# Side-chain replacements in a nanobody against a VapC family toxin

The target is a VapC family toxin of a type II toxin-antitoxin system from Actinomyces.

Target sequence: MDIILDTNVVAWLLGTGGRRINAPALHTLSDPRNRLWVSSASAYELINKVRLGKWPQAELIALEWNDKLVELDARPLSLEAQDMIAAASLIWEHRDPFDRMISAQAMRRGWALASADHVFKDLHGIALIEC

Starting nanobody, numbered sequentially along the chain: EVQLVESGGGVVQPGRSLRLSCAASGFTVSESLMHWVRQAPGKGLEWIGNIFPNGWTAYNPSLKSLVTISRDDSTNTLYLQMNSLRAEDTAIYYCARRMFDGYERPSPSSYWGKGTLVTVSS

Predicted starting complex, target first:
Amino acid sequence: MDIILDTNVVAWLLGTGGRRINAPALHTLSDPRNRLWVSSASAYELINKVRLGKWPQAELIALEWNDKLVELDARPLSLEAQDMIAAASLIWEHRDPFDRMISAQAMRRGWALASADHVFKDLHGIALIEC
Amino acid sequence: EVQLVESGGGVVQPGRSLRLSCAASGFTVSESLMHWVRQAPGKGLEWIGNIFPNGWTAYNPSLKSLVTISRDDSTNTLYLQMNSLRAEDTAIYYCARRMFDGYERPSPSSYWGKGTLVTVSS
């Protein structure tokens, strides 16, 4: 299956932050039959937070973004107009634009989203891999 | 410049244990998702398991109780511990930096080692 990693999951798998990913989720992310994707929305979110001083621990990831995706064997996923339209149109009270963008990318493609954030449980139609 | 060299293969008796090594140069093992894979004679590639940069490991369910992946950052080396070896574990064992690069199998040069043969027989 195809799996989009949310921004925090990318950082945790690279060793940034102290959050542990549960064993069933880690097994799913490790299965070589699954393809890992990282949205351009996550690039903006992480690099912007580093620039603003909100996430200094992720500075190396921000500086070496493309190399870090290669290190995770993850594929970059471009945002398209239809992704942005779908993100803006989601019937979901959660307002975070990055979470809406990555959710829309997953839902439009029939892909899963890997995240530890419980807010995604309230999103109807999302295929969530709970980290 | 990137190089992976497996070692520790050989002939072993069934029921014994064996530890394989993968010496890496040109990159830092602890910064990369690293895999072990094997190919038995006449068979396709079989994924054994991986280790993420954060140190977490996962294994092929059929092998989970028989294998352990570890690394030593001071020597930039990846390890595969195999226990209770069986004749069906006879294969060439590879360490890999990337499982996929848009194709079924990436080039064996910079992303895969040349492999080390393990033969399990009396």

All structures and binding changes described here are computed predictions, not experimental observations.

## N50→Q/F52→Q

The N50→Q/F52→Q mutant's predicted affinity falls far below that of the starting design, the first template. In the template's CDR2, N50 hydrogen-bonds to target S30, and F52 lies against target L13, L26, L29 and S30. The mutant cannot be placed reliably on the target. A polar amide is probably a poor substitute for a ring among leucines, but the effects of the two replacements cannot be separated.

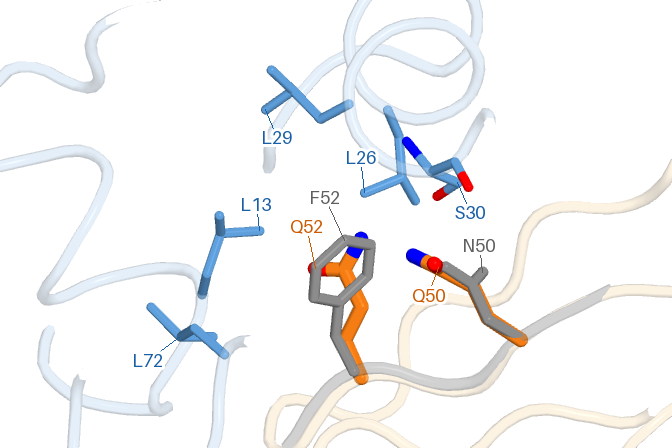
N50→Q/F52→Q laid onto the template's pose, with old side chains gray, new ones orange, and target L13, L26, L29, S30 and L72 blue. These views use one predicted model apiece and draw its polar contacts as dashes; only those that persist from model to model count as bonds in the text.

## N54→Y

N54→Y is expected to weaken the complex greatly. N54, in CDR2, hydrogen-bonds to the backbone of target W12 and rests against target L13, to which it also bonds backbone to backbone. With tyrosine, no dependable binding mode emerges. A short amide can approach a main chain closely, and the ring may be too large to do the same.

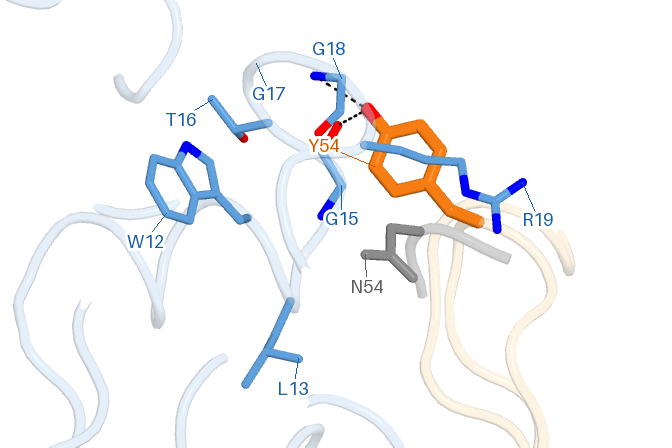
N54→Y beside target W12, L13 and G15 through R19.

## F100→R

The model suggests that F100→R leaves affinity much higher than before. F100, in CDR3, only grazes target D73 and R75, and the arginine only grazes R75, so local contacts do not explain the gain. Elsewhere, binder N50 gains a hydrogen bond to the backbone of target S30, and binder W56 reaches target L13 and R19. A positive charge near the target's acidic D73 may also help. This mutant becomes the template.

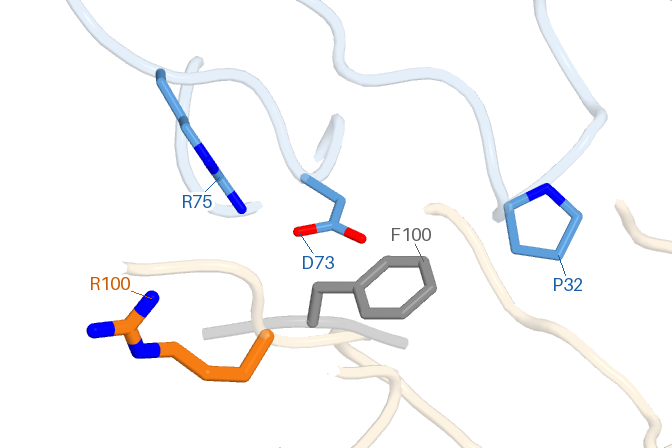
F100→R with target P32, D73 and R75.

## E31→S

For predicted binding, E31→S is neutral. E31, in CDR1, sits close to the similarly charged target E71, which serine scarcely reaches. Removing the apparent repulsion brings no clear benefit, suggesting that it costs little, and the template keeps E31.

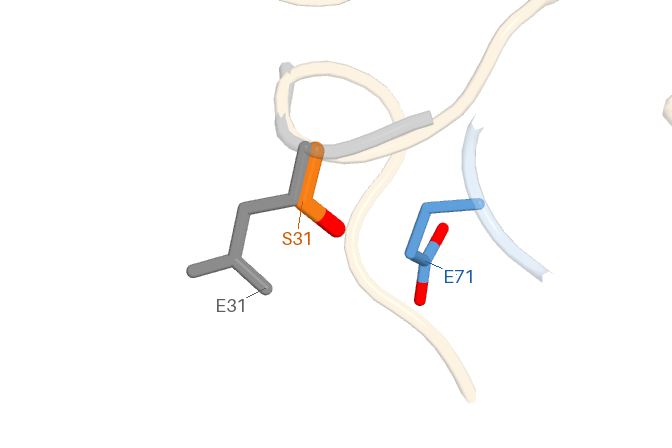
E31→S beside target E71.

## D101→E

Introducing D101→E leaves the computed affinity about the same. D101, in CDR3, forms a salt bridge with target R75, whereas the longer glutamate finds no lasting partner. The bond from binder N50 to the backbone of target S30 also disappears. Neither interaction seems decisive, and the template is unchanged.

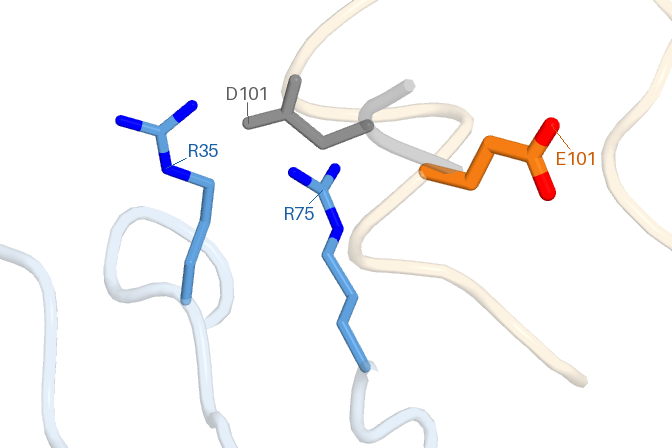
D101→E with target R35 and R75.

## S32→R

The S32→R mutant's modelled affinity drops sharply. S32, in CDR1, makes only glancing contact with target E71. Arginine lies against that glutamate without forming a salt bridge, while binder P53 loses contact with target L14. The long, charged side chain may unsettle the neighboring hydrophobic packing, despite the appeal of opposite charges.

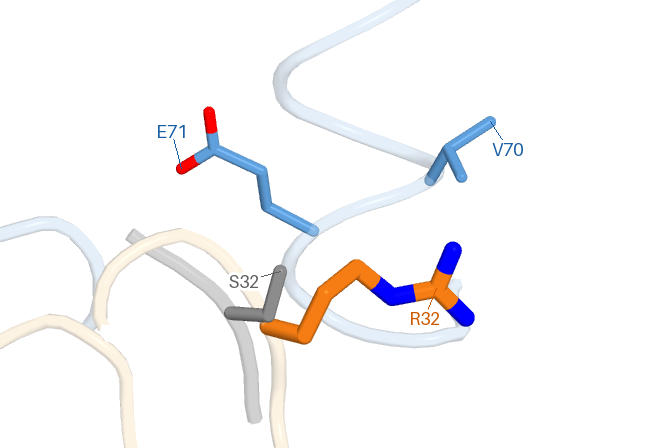
S32→R beside target V70 and E71.

## T57→N

T57→N is expected to leave the strength of the complex essentially unchanged. Threonine and asparagine alike only brush target L26 from this CDR2 position, which appears peripheral. Binder N50 again loses its bond to the backbone of target S30 at no evident cost. T57 stays.

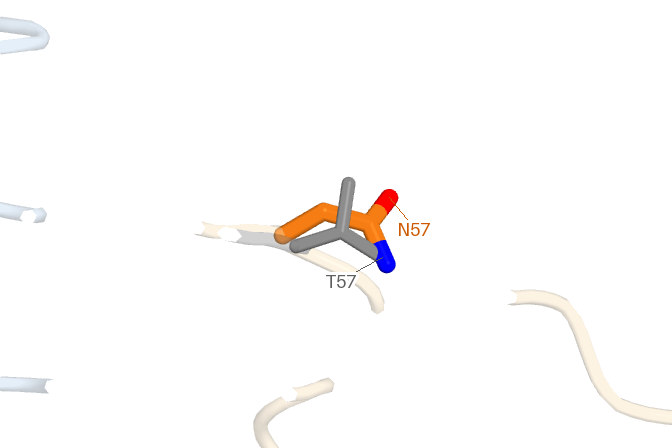
T57→N, with no target residue near enough to be drawn.

## P53→K/E104→W

The model suggests that P53→K/E104→W leaves affinity far lower than the template's. P53, in CDR2, nestles against target L14 and L72, while E104, in CDR3, has no persistent contact. The mutant's position on the target is uncertain. Putting a flexible, charged lysine beside leucines is a plausible cause, though the tryptophan may contribute.

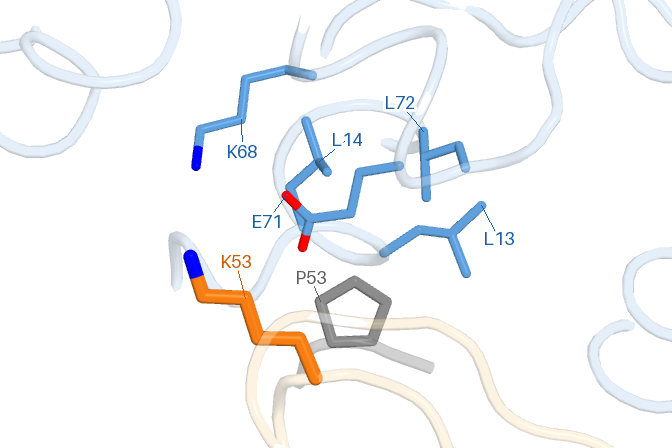
P53→K with target L13, L14, K68, E71 and L72.

## N54→W

For binding to the target, N54→W is predicted to be strongly detrimental. As with tyrosine, no convincing arrangement replaces the one in which N54 bonds to the backbone of target W12 and L13. The two aromatic replacements together suggest a site that needs a compact polar group.

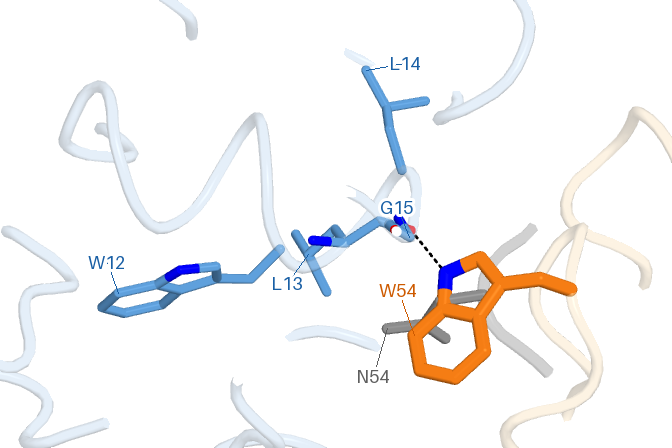
N54→W beside target W12, L13, L14 and G15.

## S32→Y/R98→N

Introducing S32→Y/R98→N increases the predicted affinity. In CDR1, Y32 lies against target V70 and E71, where serine hardly reached E71. In CDR3, N98 exchanges arginine's packing against target V70 for a hydrogen bond to its backbone. Either the broader surface of the ring or the new bond could account for the gain, as neither replacement is tested alone. Bulk by itself, however, seems unlikely to explain the earlier result with R32. Both replacements enter the template.

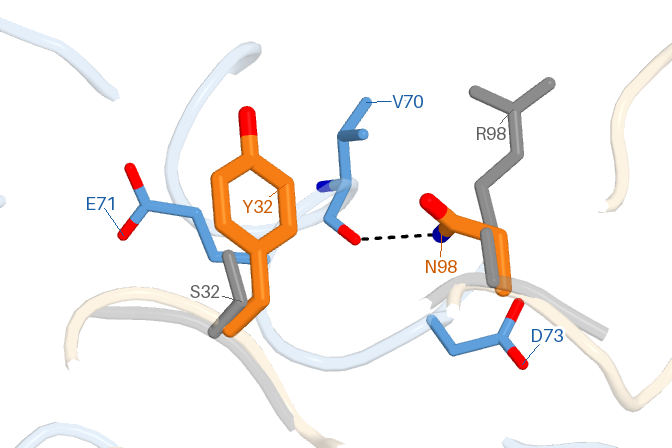
S32→Y/R98→N with target V70, E71 and D73.

## M99→F

The M99→F mutant's computed affinity decreases. M99, in CDR3, rests on target P32 and hydrogen-bonds through its own backbone to target D73. Phenylalanine keeps the packing but loses the bond. Binder R100, which in this template touches target P32 and forms a salt bridge with D73, loses both interactions, although binder N98 gains contact with D73. The rigid ring may shift a loop that flexible methionine allows to settle.

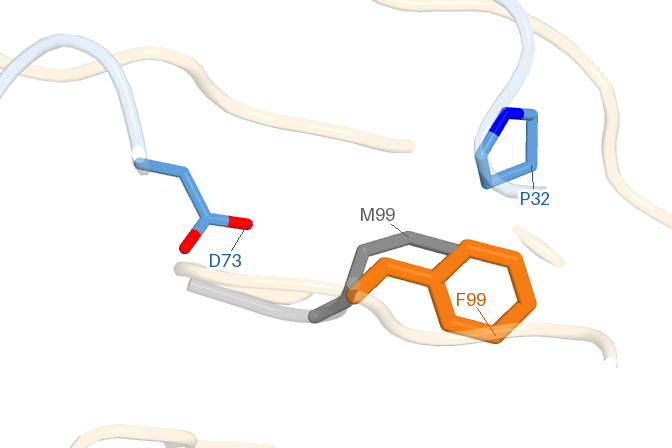
M99→F with target P32 and D73.

## W56→Q

W56→Q is expected to strengthen the complex. W56, in CDR2, spreads over target L13, R19, R20, I21 and L26. Glutamine retains the packing against R20 and L26 and adds a hydrogen bond to the backbone of I21. Binder A58 now meets target L26, the backbone of binder Y59 bonds to target H27, and binder N98 meets target D73. The slimmer side chain may let the loop seat more closely. This mutant becomes the template.

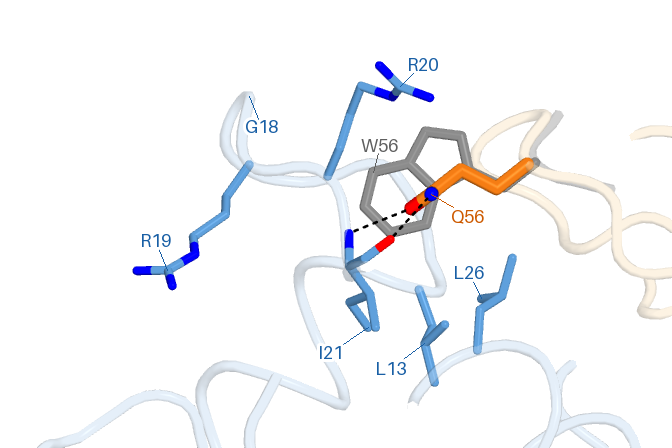
W56→Q among target L13, G18 through I21, and L26.

## E31→Y

The model suggests that E31→Y leaves affinity about where it was. Tyrosine removes the negative charge near target E71 and lies against that residue, yet does no better than glutamate. Taken with the serine mutant, this marks binder position 31 as tolerant, and E31 remains.

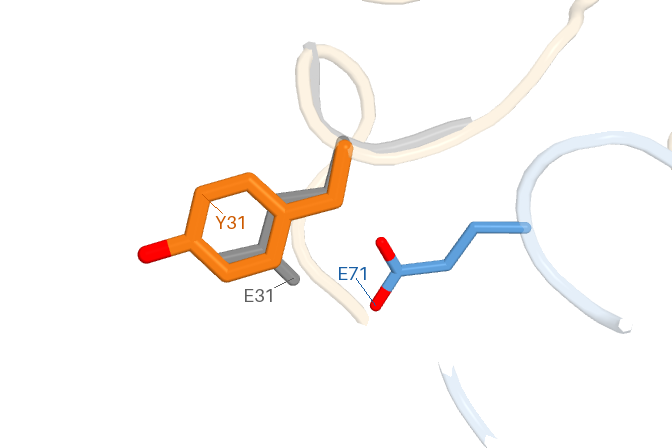
E31→Y beside target E71.

## D101→E in the Q56 template

For modelled binding, D101→E is again neutral. This time glutamate preserves the salt bridge with target R75 and also rests against it. The outcome is similar whether the bridge survives or not, so it probably contributes little. The template keeps D101.

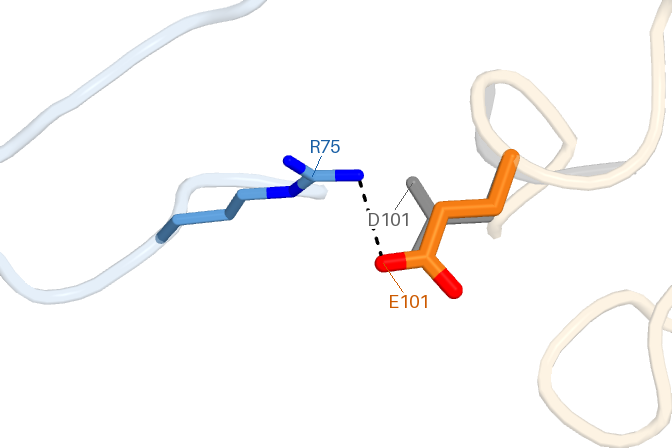
D101→E beside target R75.

## P53→D/Y103→N

Introducing P53→D/Y103→N greatly decreases the predicted affinity. Aspartate keeps proline's contact with target L14 but loses L72 and brings a negative charge close to target E71. In CDR3, Y103 covers target P32 and R33, whereas asparagine merely skims R33. Binder W47 also parts from target H27, and binder R100 loses its salt bridge with target D73. Both replacements give up packing, so either or both may be responsible.

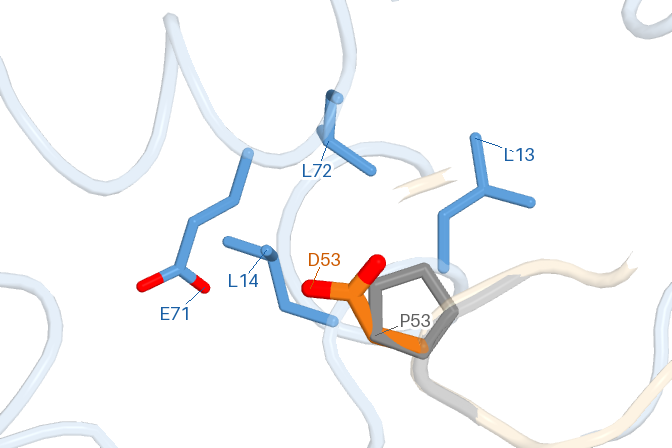
P53→D with target L13, L14, E71 and L72.

## N50→Y

The N50→Y mutant's predicted affinity falls steeply. Tyrosine retains asparagine's hydrogen bond and packing with target S30, and also meets target L26 and bonds to its backbone. Binder E31 gains contact with target E71, while the binder's framework residue W47 loses contact with S30. These contacts do not readily explain so large a loss, although the ring may crowd a close-fitting site.

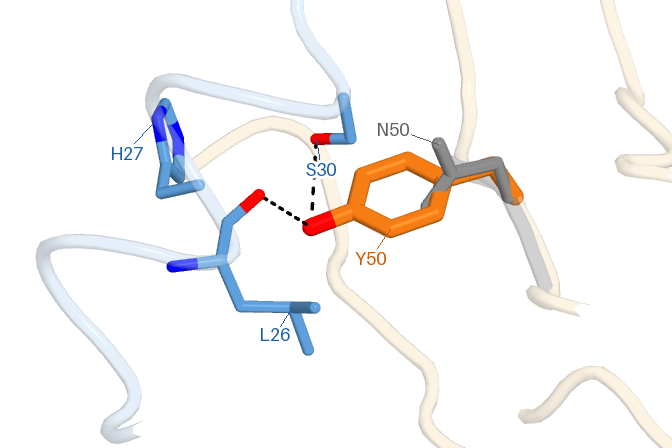
N50→Y with target L26, H27 and S30.

## S32→Y/W56→Q/R98→N/F100→R

The best design carries these four replacements. It is predicted to bind far better than the starting nanobody, and its interface is modelled with confidence.

Final sequence: EVQLVESGGGVVQPGRSLRLSCAASGFTVSEYLMHWVRQAPGKGLEWIGNIFPNGQTAYNPSLKSLVTISRDDSTNTLYLQMNSLRAEDTAIYYCARNMRDGYERPSPSSYWGKGTLVTVSS

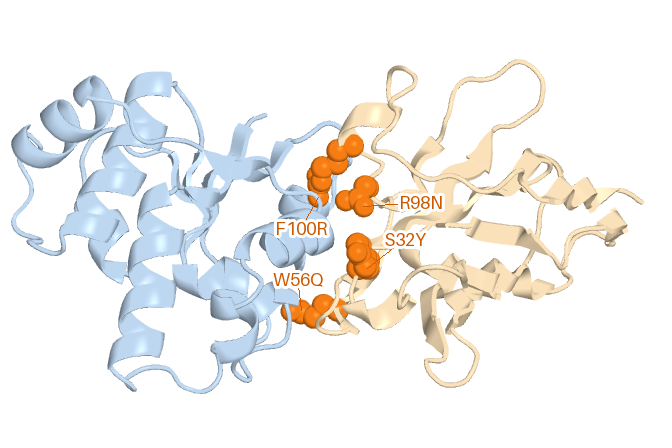
The final complex, with the target pale blue, the binder pale orange, and side chains that differ from the start shown as orange spheres.

## What the target wants from a binder

The predictions favor a CDR2 that covers the target's leucines with nonpolar side chains and places amides around them. Binder F52 meets target L13, L26 and L29, and binder P53 meets L14 and L72, although both are replaced only in double mutants. Compact asparagines suit binder positions 50 and 54, bonding to target S30 and the W12 backbone. At position 56, glutamine bonded to the backbone of target I21 is preferred to the more extensive tryptophan.

In CDR3, the predictions favor methionine over phenylalanine at 99 and arginine at 100, the replacement with the largest gain. In the final complex, R100 forms a salt bridge with target D73 and hydrogen bonds to the backbone of target L29, D31 and N34, contacts absent when it is first introduced. Binder Y32 and N98 are favored as a pair around target V70, and binder W47 and Y103 supply aromatic surface against target P32.

Binder positions 31, 57 and 101 tolerate the replacements tried, with no clear gain. The predictions argue against aromatic rings at 50 and 54 and arginine at 32, and, less certainly, against a polar residue at 52 or a charge at 53. They favor preserving the fit over the target's leucines and exposed backbone above simply adding contacts.